Reshaping a minibinder against a dephospho-CoA kinase

We begin with a 64-residue minibinder that lays its first and third helices across a largely helical face of its target, the GTP-dependent dephospho-CoA kinase from Candidatus Marsarchaeota group 2. Every structure and every verdict on binding here comes from computation rather than experiment.

The target: MPSNYTKIAWVISSRLRTLLSKPMGRVYNDKEYLSLLSKRDLSKVITVGDVVSSTAFSSGYRPRIMIVDQKTKRKEFAYDWKSLNPISVWNPAGTISLDSLIVFSTALDKKDYSLILVDGEEDLLTLVAIILSPSGYSVFYGQPERGVVCVNINKAKRLEALNIFNEMVVKNYG

The starting binder: MTKEEAYKILLDLFVLLFKRIGMDEESAKKKAKEFLSTGNRDLQEPFNIVLNAYVKFQNKKEEQ

Predicted structure:
């Protein structure tokens, strides 16, 4: 059982959710996505979402960190993530939990692959990945009806994600 | 959750973050405490201060 005894999370506003409906990086189709993965140092690749993670994994690419919630209804992207010894984390919809920040930072330090399984929603953890990861890393996430977004992490992108996070409001869930 | 419990958790997180970018544990603790020692606060302000400081430090380190 995920053992994070502290129930703190930062909550996104409707304004920020609208802002994040725009892609934070260049958008690629699936063929272009796989082509990028074939050329990248996968130890510097992070995927957020079941579709982008399962597409990479089923094609033989293992990202440094995959973040999934196991809630996709599309069978072609369903995967038994529990069989891969995931690190479980609590992250309510519309939030970034303190547990998620700790688990992600720990995963970056491992020097090995990590699979993070989210109880809740994982989409805002894209911001965590951008803020905490070194420059030269890349984050891939899905944007409905748009494709796969790639964020090449650099100082400017990290500040952009930080500015968004700074507007989120912390809540203590007790 | 008390302000002291929240402070300790934030301290532990920021020590972890500073160590990740190369600070030794003693320096990381000192730096984290420095940023968390300012001002009157709820959970919001201390976290924003330390996370902003971490990002500035990481960006400066990468300018090499």
């Amino acid at each position: 059982m995920p053992s994070n005894y502290t129930k703190i999370a930062w909550v996104i506003s409707s304004r920020l959710r609208t802002l994040l409906s725009k892609p934070m990086g260049r958008v690629y189709n699936d063929k272009e996505y796989l082509s990028l993965l074939s050329k990248r140092d996968l130890s510097k690749v992070i995927t957020v979402g079941d579709v982008v993670s399962s597409t990479a994994f089923s094609s033989g690419y293992r990202p440094r960190i995959m973040i999934v919630d196991q809630k996709t209804k599309r069978k072609e992207f369903a995967y038994d993530w529990k069989s891969l010894n995931p690190i479980s984390v609590w992250n309510p919809a519309g939030t970034i939990s303190l547990d998620s920040l700790i688990v992600f930072s720990t995963a970056l330090d491992k020097k090995d692959y990590s699979l993070i399984l989210v109880d809740g929603e994982e989409d805002l953890l894209t911001l965590v990945a951008i803020i905490l990861s070194p420059s030269g890393y890349s984050v891939f996430y899905g944007q409905p009806e748009r494709g796969v977004v790639c964020v090449n992490i650099n100082k400017a992108k990290r500040l952009e994600a930080l500015n968004i996070f700074n507007e989120m409001v912390v809540k203590n869930y007790g | 959750m008390t302000k002291e419990e929240a402070y300790k958790i934030l301290l532990d997180l920021f020590v972890l973050l500073f160590k990740r970018i190369g600070m030794d544990e003693e320096s990381a603790k000192k730096k984290a405490k420095e940023f968390l020692s300012t001002g009157n606060r709820d959970l919001q302000e201390p976290f924003n201060i330390v996370l902003n400081a971490y990002v500035k430090f990481q960006n400066k380190k990468e300018e090499q």

On the binder's first helix, I9 rests against target T6 and L98, and R20 reaches target L108 and D109. On the third, F47 and L51 cover a hydrophobic patch around target F165, while N59 and E62 engage target R158. Each mutant carries swaps in the binder and is compared with the incumbent, the best design so far.

Our first mutant is I9A/Q44W, and the predicted outcome for engagement of the target is an improvement. Alanine keeps target L98 but lets go of T6. Tryptophan gives up glutamine's hydrogen bonds to the target backbone and lies against target I8 and V170, nonpolar side chains that plausibly suit a broad ring. Binder R20 also gains a salt bridge to target D109. We cannot divide the credit, and both swaps go forward.

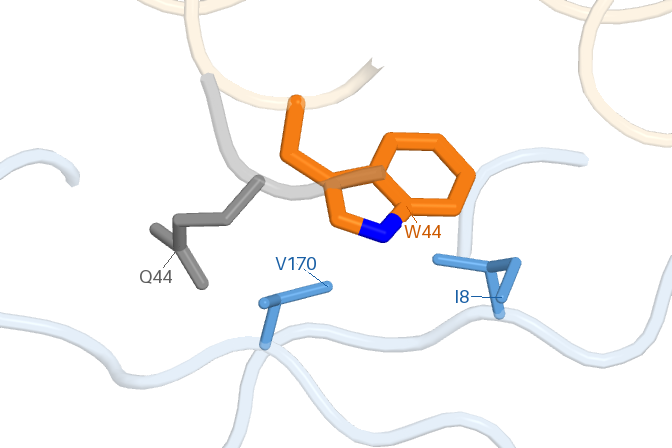
Q44W beside target I8 and V170, with the old binder laid onto the new pose, the old side chain gray, the new one orange and target residues blue. Each close-up shows one of several predicted models, with close polar atoms joined by dashes; the text follows the consensus of the predictions, so the two can differ.

The short version for Y54M/E63W is that binding is likely worse. Tyrosine sits against target L132 and hydrogen-bonds to its backbone; methionine, lacking the hydroxyl, meets L162 instead. Tryptophan forfeits glutamate's salt bridge to target K155 and finds no steady partner. The binder shifts, perhaps because those polar anchors are gone, and the incumbent stays.

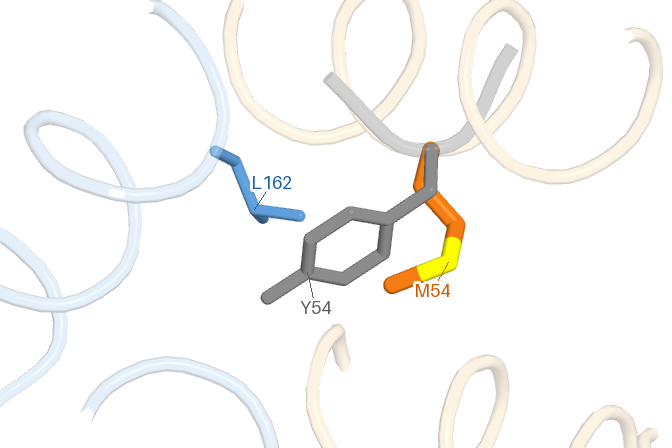
Y54M near target L162, with the old binder overlaid on the new pose.

We classify V55L/Q58Y as strongly affinity-reducing in the prediction. In the incumbent, valine fits against target R158 and L162, while glutamine only grazes P134 and R158. The mutant cannot be placed reliably, so there are no new contacts to read. Crowding at position 55 is one possibility, and neither swap is kept.

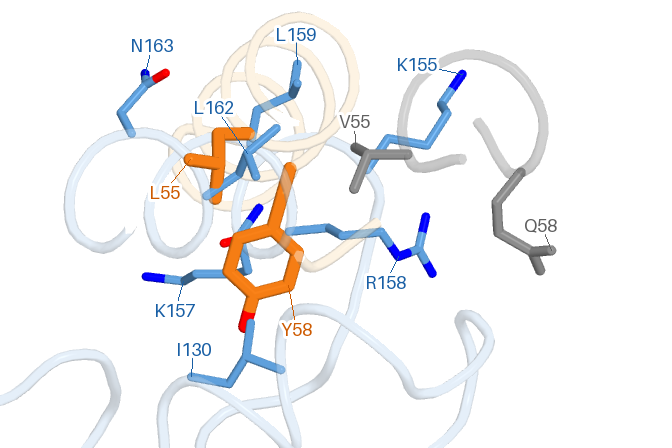
V55L/Q58Y laid onto the earlier pose, near target K155, R158, L159 and L162.

For M1L/N59W, computed binding heads sharply downward. Methionine contacts target T6 and I8, and asparagine lies along target K155 while hydrogen-bonding to R158. No trustworthy pose emerges. A bulky indole cannot accept a hydrogen bond as asparagine does, which may contribute, though the terminal swap could matter too.

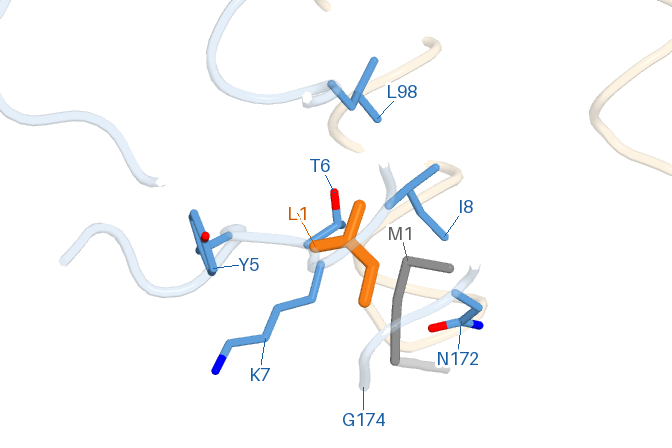
M1L superimposed on the earlier pose, near target Y5, T6, I8 and G174.

Against the target, E5Q/L17Y/R20H shows a large loss in predicted affinity. Binder E5 has no steady partner and L17 makes only glancing contact, but R20 bonds to the backbone of target S105 and pairs with D109. Histidine is shorter and mostly neutral, making it the natural suspect. With three swaps and no dependable pose, that remains an inference.

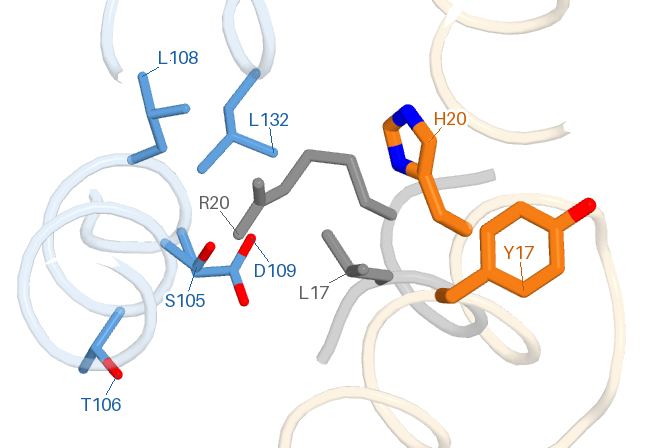
R20H and L17Y laid onto the earlier pose, around target S105, L108, D109 and L132.

The modelled outcome of L10K/V15S/W44Y is a large loss of engagement. Binder L10 leans on target L98, W44 covers target I8 and V170, and V15 makes no lasting contact. A charge beside leucine and a smaller ring could both erode hydrophobic packing, but the mutant's placement is too uncertain to tell. We keep the incumbent.

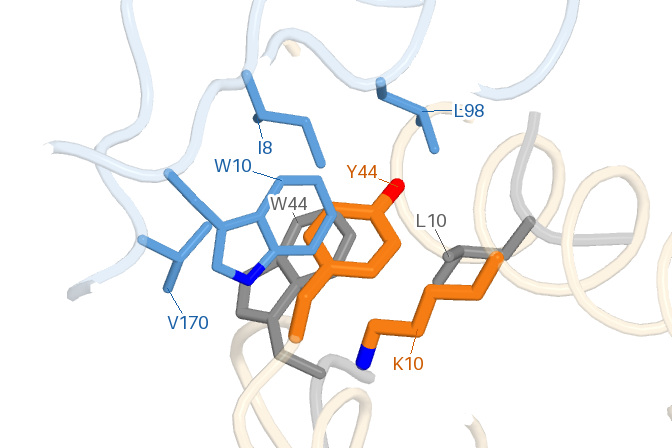
W44Y and L10K with target I8, W10, L98 and V170.

For L16R, in short, we expect better binding. Leucine touches target S105; arginine keeps that contact, adds T106 and forms a salt bridge with D109. Binder R20 also gains a hydrogen bond to S105. This swap stands alone and earns the credit, probably because a long polar side chain suits this polar stretch of helix. It joins the incumbent.

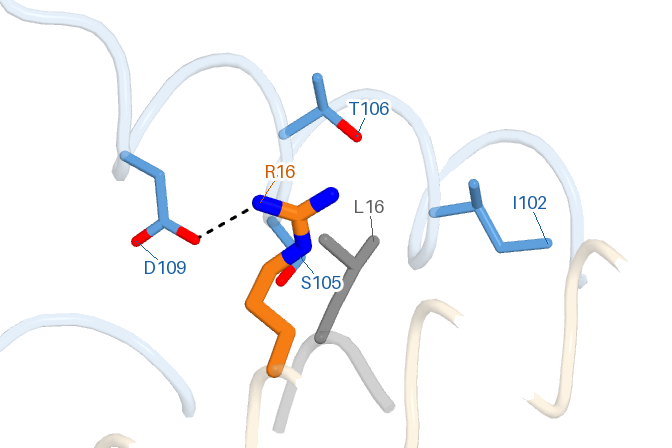
L16R alongside target I102, S105, T106 and D109.

A6L/Q58W falls into the predicted affinity-enhancing class. Where glutamine merely skims target P134 and R158, tryptophan settles against both, and proline rings and arginine side chains make good partners for an aromatic face. Position 6 trades contact with target Y5 for a light brush with L98. The tryptophan seems the likelier contributor, although contacts also change elsewhere, and both swaps are carried forward.

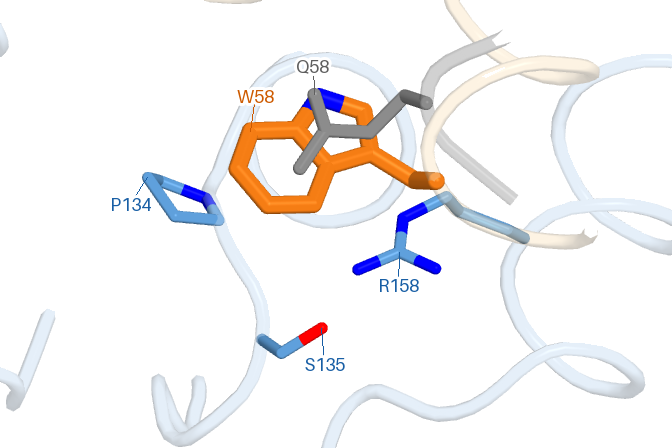
Q58W next to target P134, S135 and R158.

With W58S, the direction of modelled binding is steeply downward. Serine loses the ring's contacts with target P134 and R158 and meets L159 as the binder shifts. Binder R16 loses target T106, and binder D12 ends up near the like-charged target D109. This lone swap suggests that the large ring helps hold the whole pose, so W58 stays.

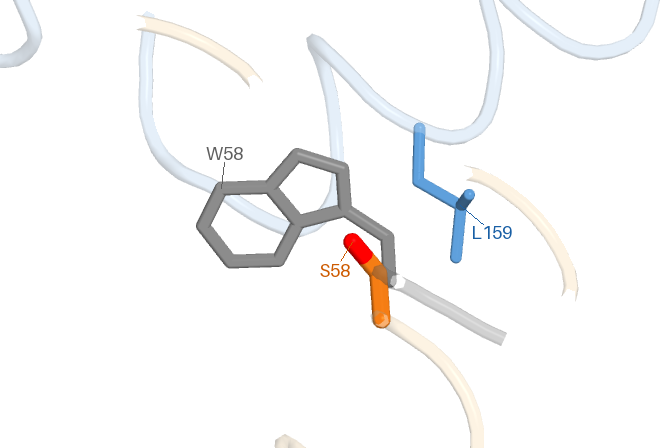
W58S near target L159, with the old binder laid onto the new pose.

R20K/F47Y, assessed against the target, gives a large computed loss in affinity. Lysine retains the charge but lacks arginine's branched head, which suits bonding to target S105 and D109 together. Tyrosine adds a hydroxyl where phenylalanine nestles among target W10, L101 and F165. Either could be costly, and no reliable pose is available to help us choose.

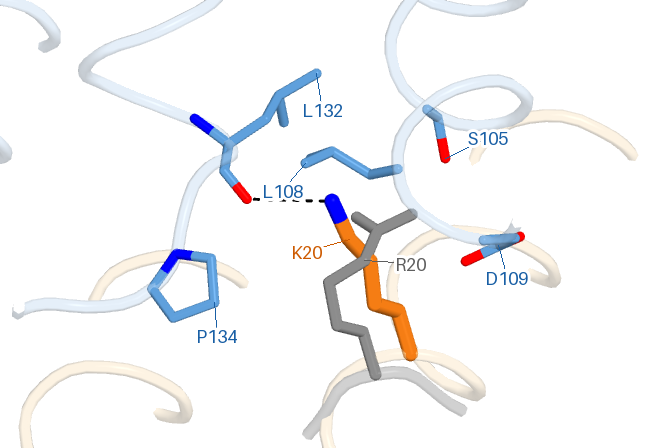
R20K among target S105, L108, D109, L132 and P134.

For M1H/R16Q/N52F, the predicted result is improved engagement. Glutamine surrenders the salt bridge to target D109 but hydrogen-bonds to S105 and T106, including the latter's backbone, so polarity may matter more here than charge. Histidine loses methionine's contacts with target Y5 and T6, and phenylalanine exchanges a hydrogen bond to target N166 for faint contact with L162. Those losses do not explain a gain, but all three swaps enter the incumbent together.

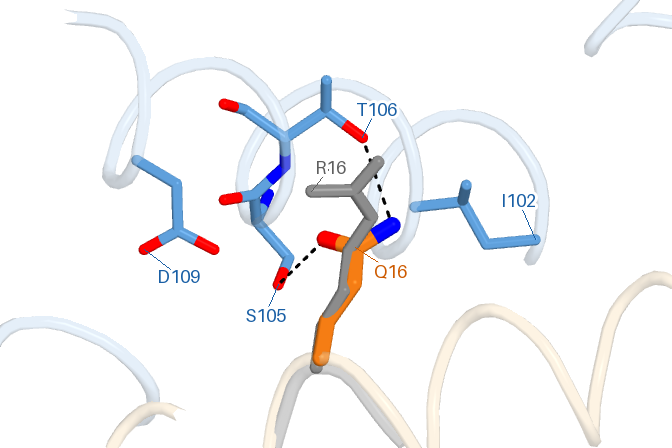
R16Q beside target I102, S105, T106 and D109.

The brief verdict on H1R/E63S is that predicted binding stays about the same. Arginine picks up target T6 and a salt bridge with D99, where histidine has no steady partner. Serine drops glutamate's salt bridge to target K155. The effects may cancel, or both ends of the binder may matter little. The incumbent holds.

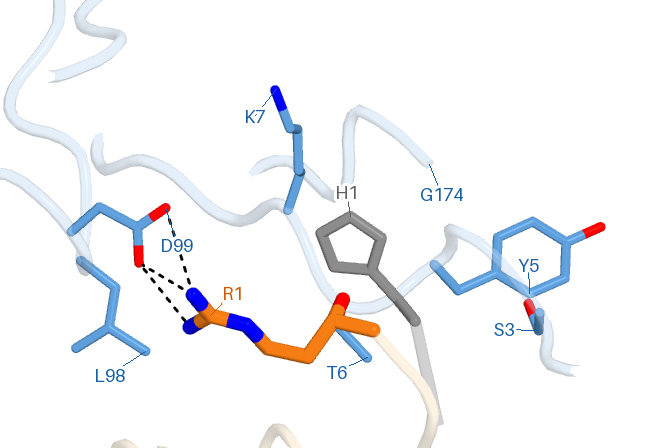
H1R near target Y5, T6, L98 and D99.

V55W/N59E/E63Y is classed by the prediction as severely affinity-reducing. The swaps replace a compact valine against target R158 and L162, an asparagine bonded to R158, and a glutamate paired with K155. No credible pose results. Both mutants that enlarge position 55 fare badly, suggesting limited room, although neither tests that alone.

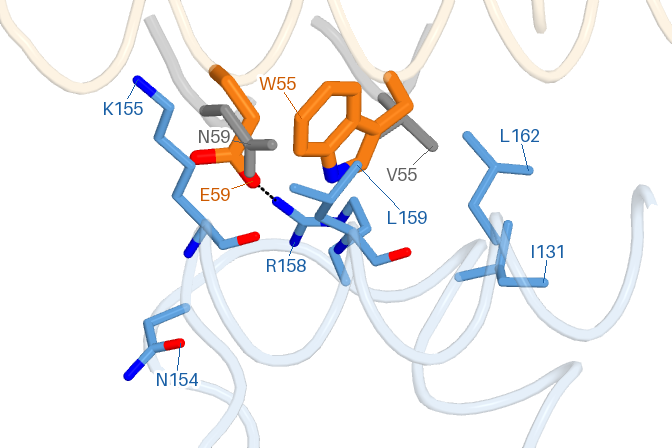
V55W and N59E amid target K155, R158, L159 and L162.

For W44N/W58I/N59Y, expected binding moves far downward. This removes the ring lying on target I8, W10 and V170, the ring against target P134 and R158, and the amide bonded to R158. Losing so much packing surface is a plausible cause, but the mutant's own contacts cannot be established, and we set it aside.

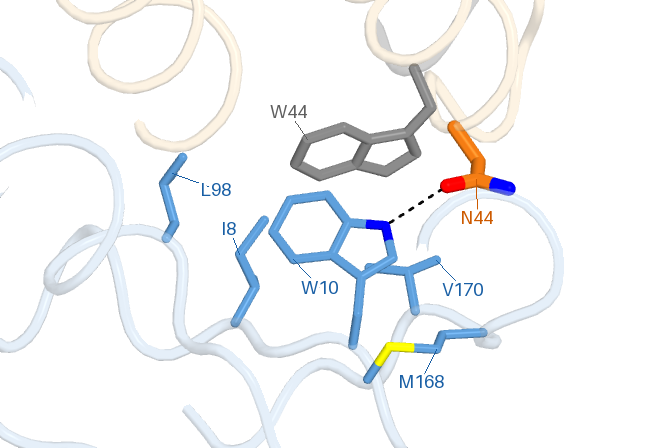
W44N with target I8, W10, M168 and V170.

Set against the target, L6N/L13V brings a large drop in modelled affinity. Binder L6 only brushes target I8 and L98, whereas L13 presses against target L101 and I102. Valine is shorter and less comfortable in a helix, and asparagine brings polarity near nonpolar residues. Without a dependable pose, both explanations stay open.

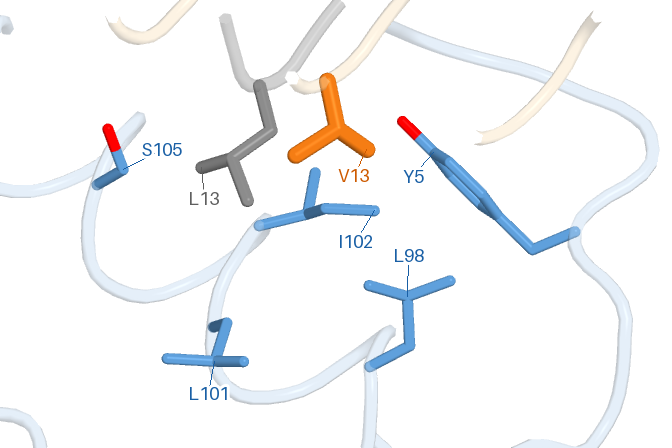
L13V facing target L98, L101, I102 and S105.

The computed outcome of D12N/E62D/E63M is essentially no change in engagement. Position 12 skims target I102 either way, and aspartate preserves glutamate's hydrogen bond to target S135 and salt bridge to R158. Methionine gives up the pairing with target K155, again suggesting that it is dispensable. These swaps are not adopted.

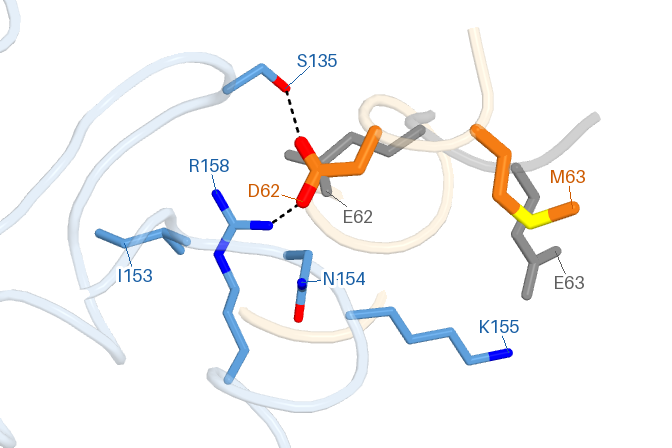
E62D and E63M near target S135, K155 and R158.

The best design overall is therefore the eleventh mutant, which differs from the start by M1H/A6L/I9A/L16Q/Q44W/N52F/Q58W. It is predicted to bind far better than the starting design, and its interface is modelled with confidence.

Its sequence: HTKEELYKALLDLFVQLFKRIGMDEESAKKKAKEFLSTGNRDLWEPFNIVLFAYVKFWNKKEEQ

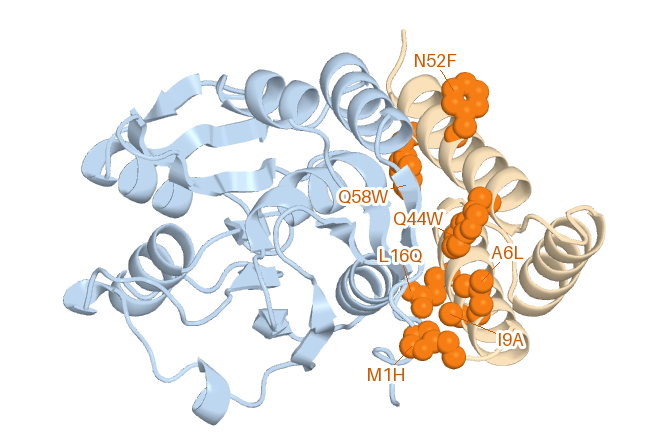
The final complex, with the target pale blue, the binder pale orange and side chains that differ from the start as orange spheres.

So what does this target want? The predictions favor a hydrophobic center, with binder L10 and L13 against target L98, L101 and I102, and binder F47 and L51 around target F165. They favor tryptophans on either side, at position 44 over target I8, W10 and V170, and at 58 against target P134 and R158, though only the latter is tested alone. Around these, they favor hydrogen bonding: glutamine or arginine at 16 for target S105 and T106, arginine at 20 for S105 and D109, tyrosine at 54 for the L132 backbone, and asparagine at 59 with an acidic residue at 62 for R158.

Binder positions 1 and 63 look more forgiving. The predictions argue against shrinking position 58 to serine and, less certainly because the swaps come in groups, against enlarging 55 or 59, shortening 13, replacing R20 or Y54, or putting polar groups into the hydrophobic center.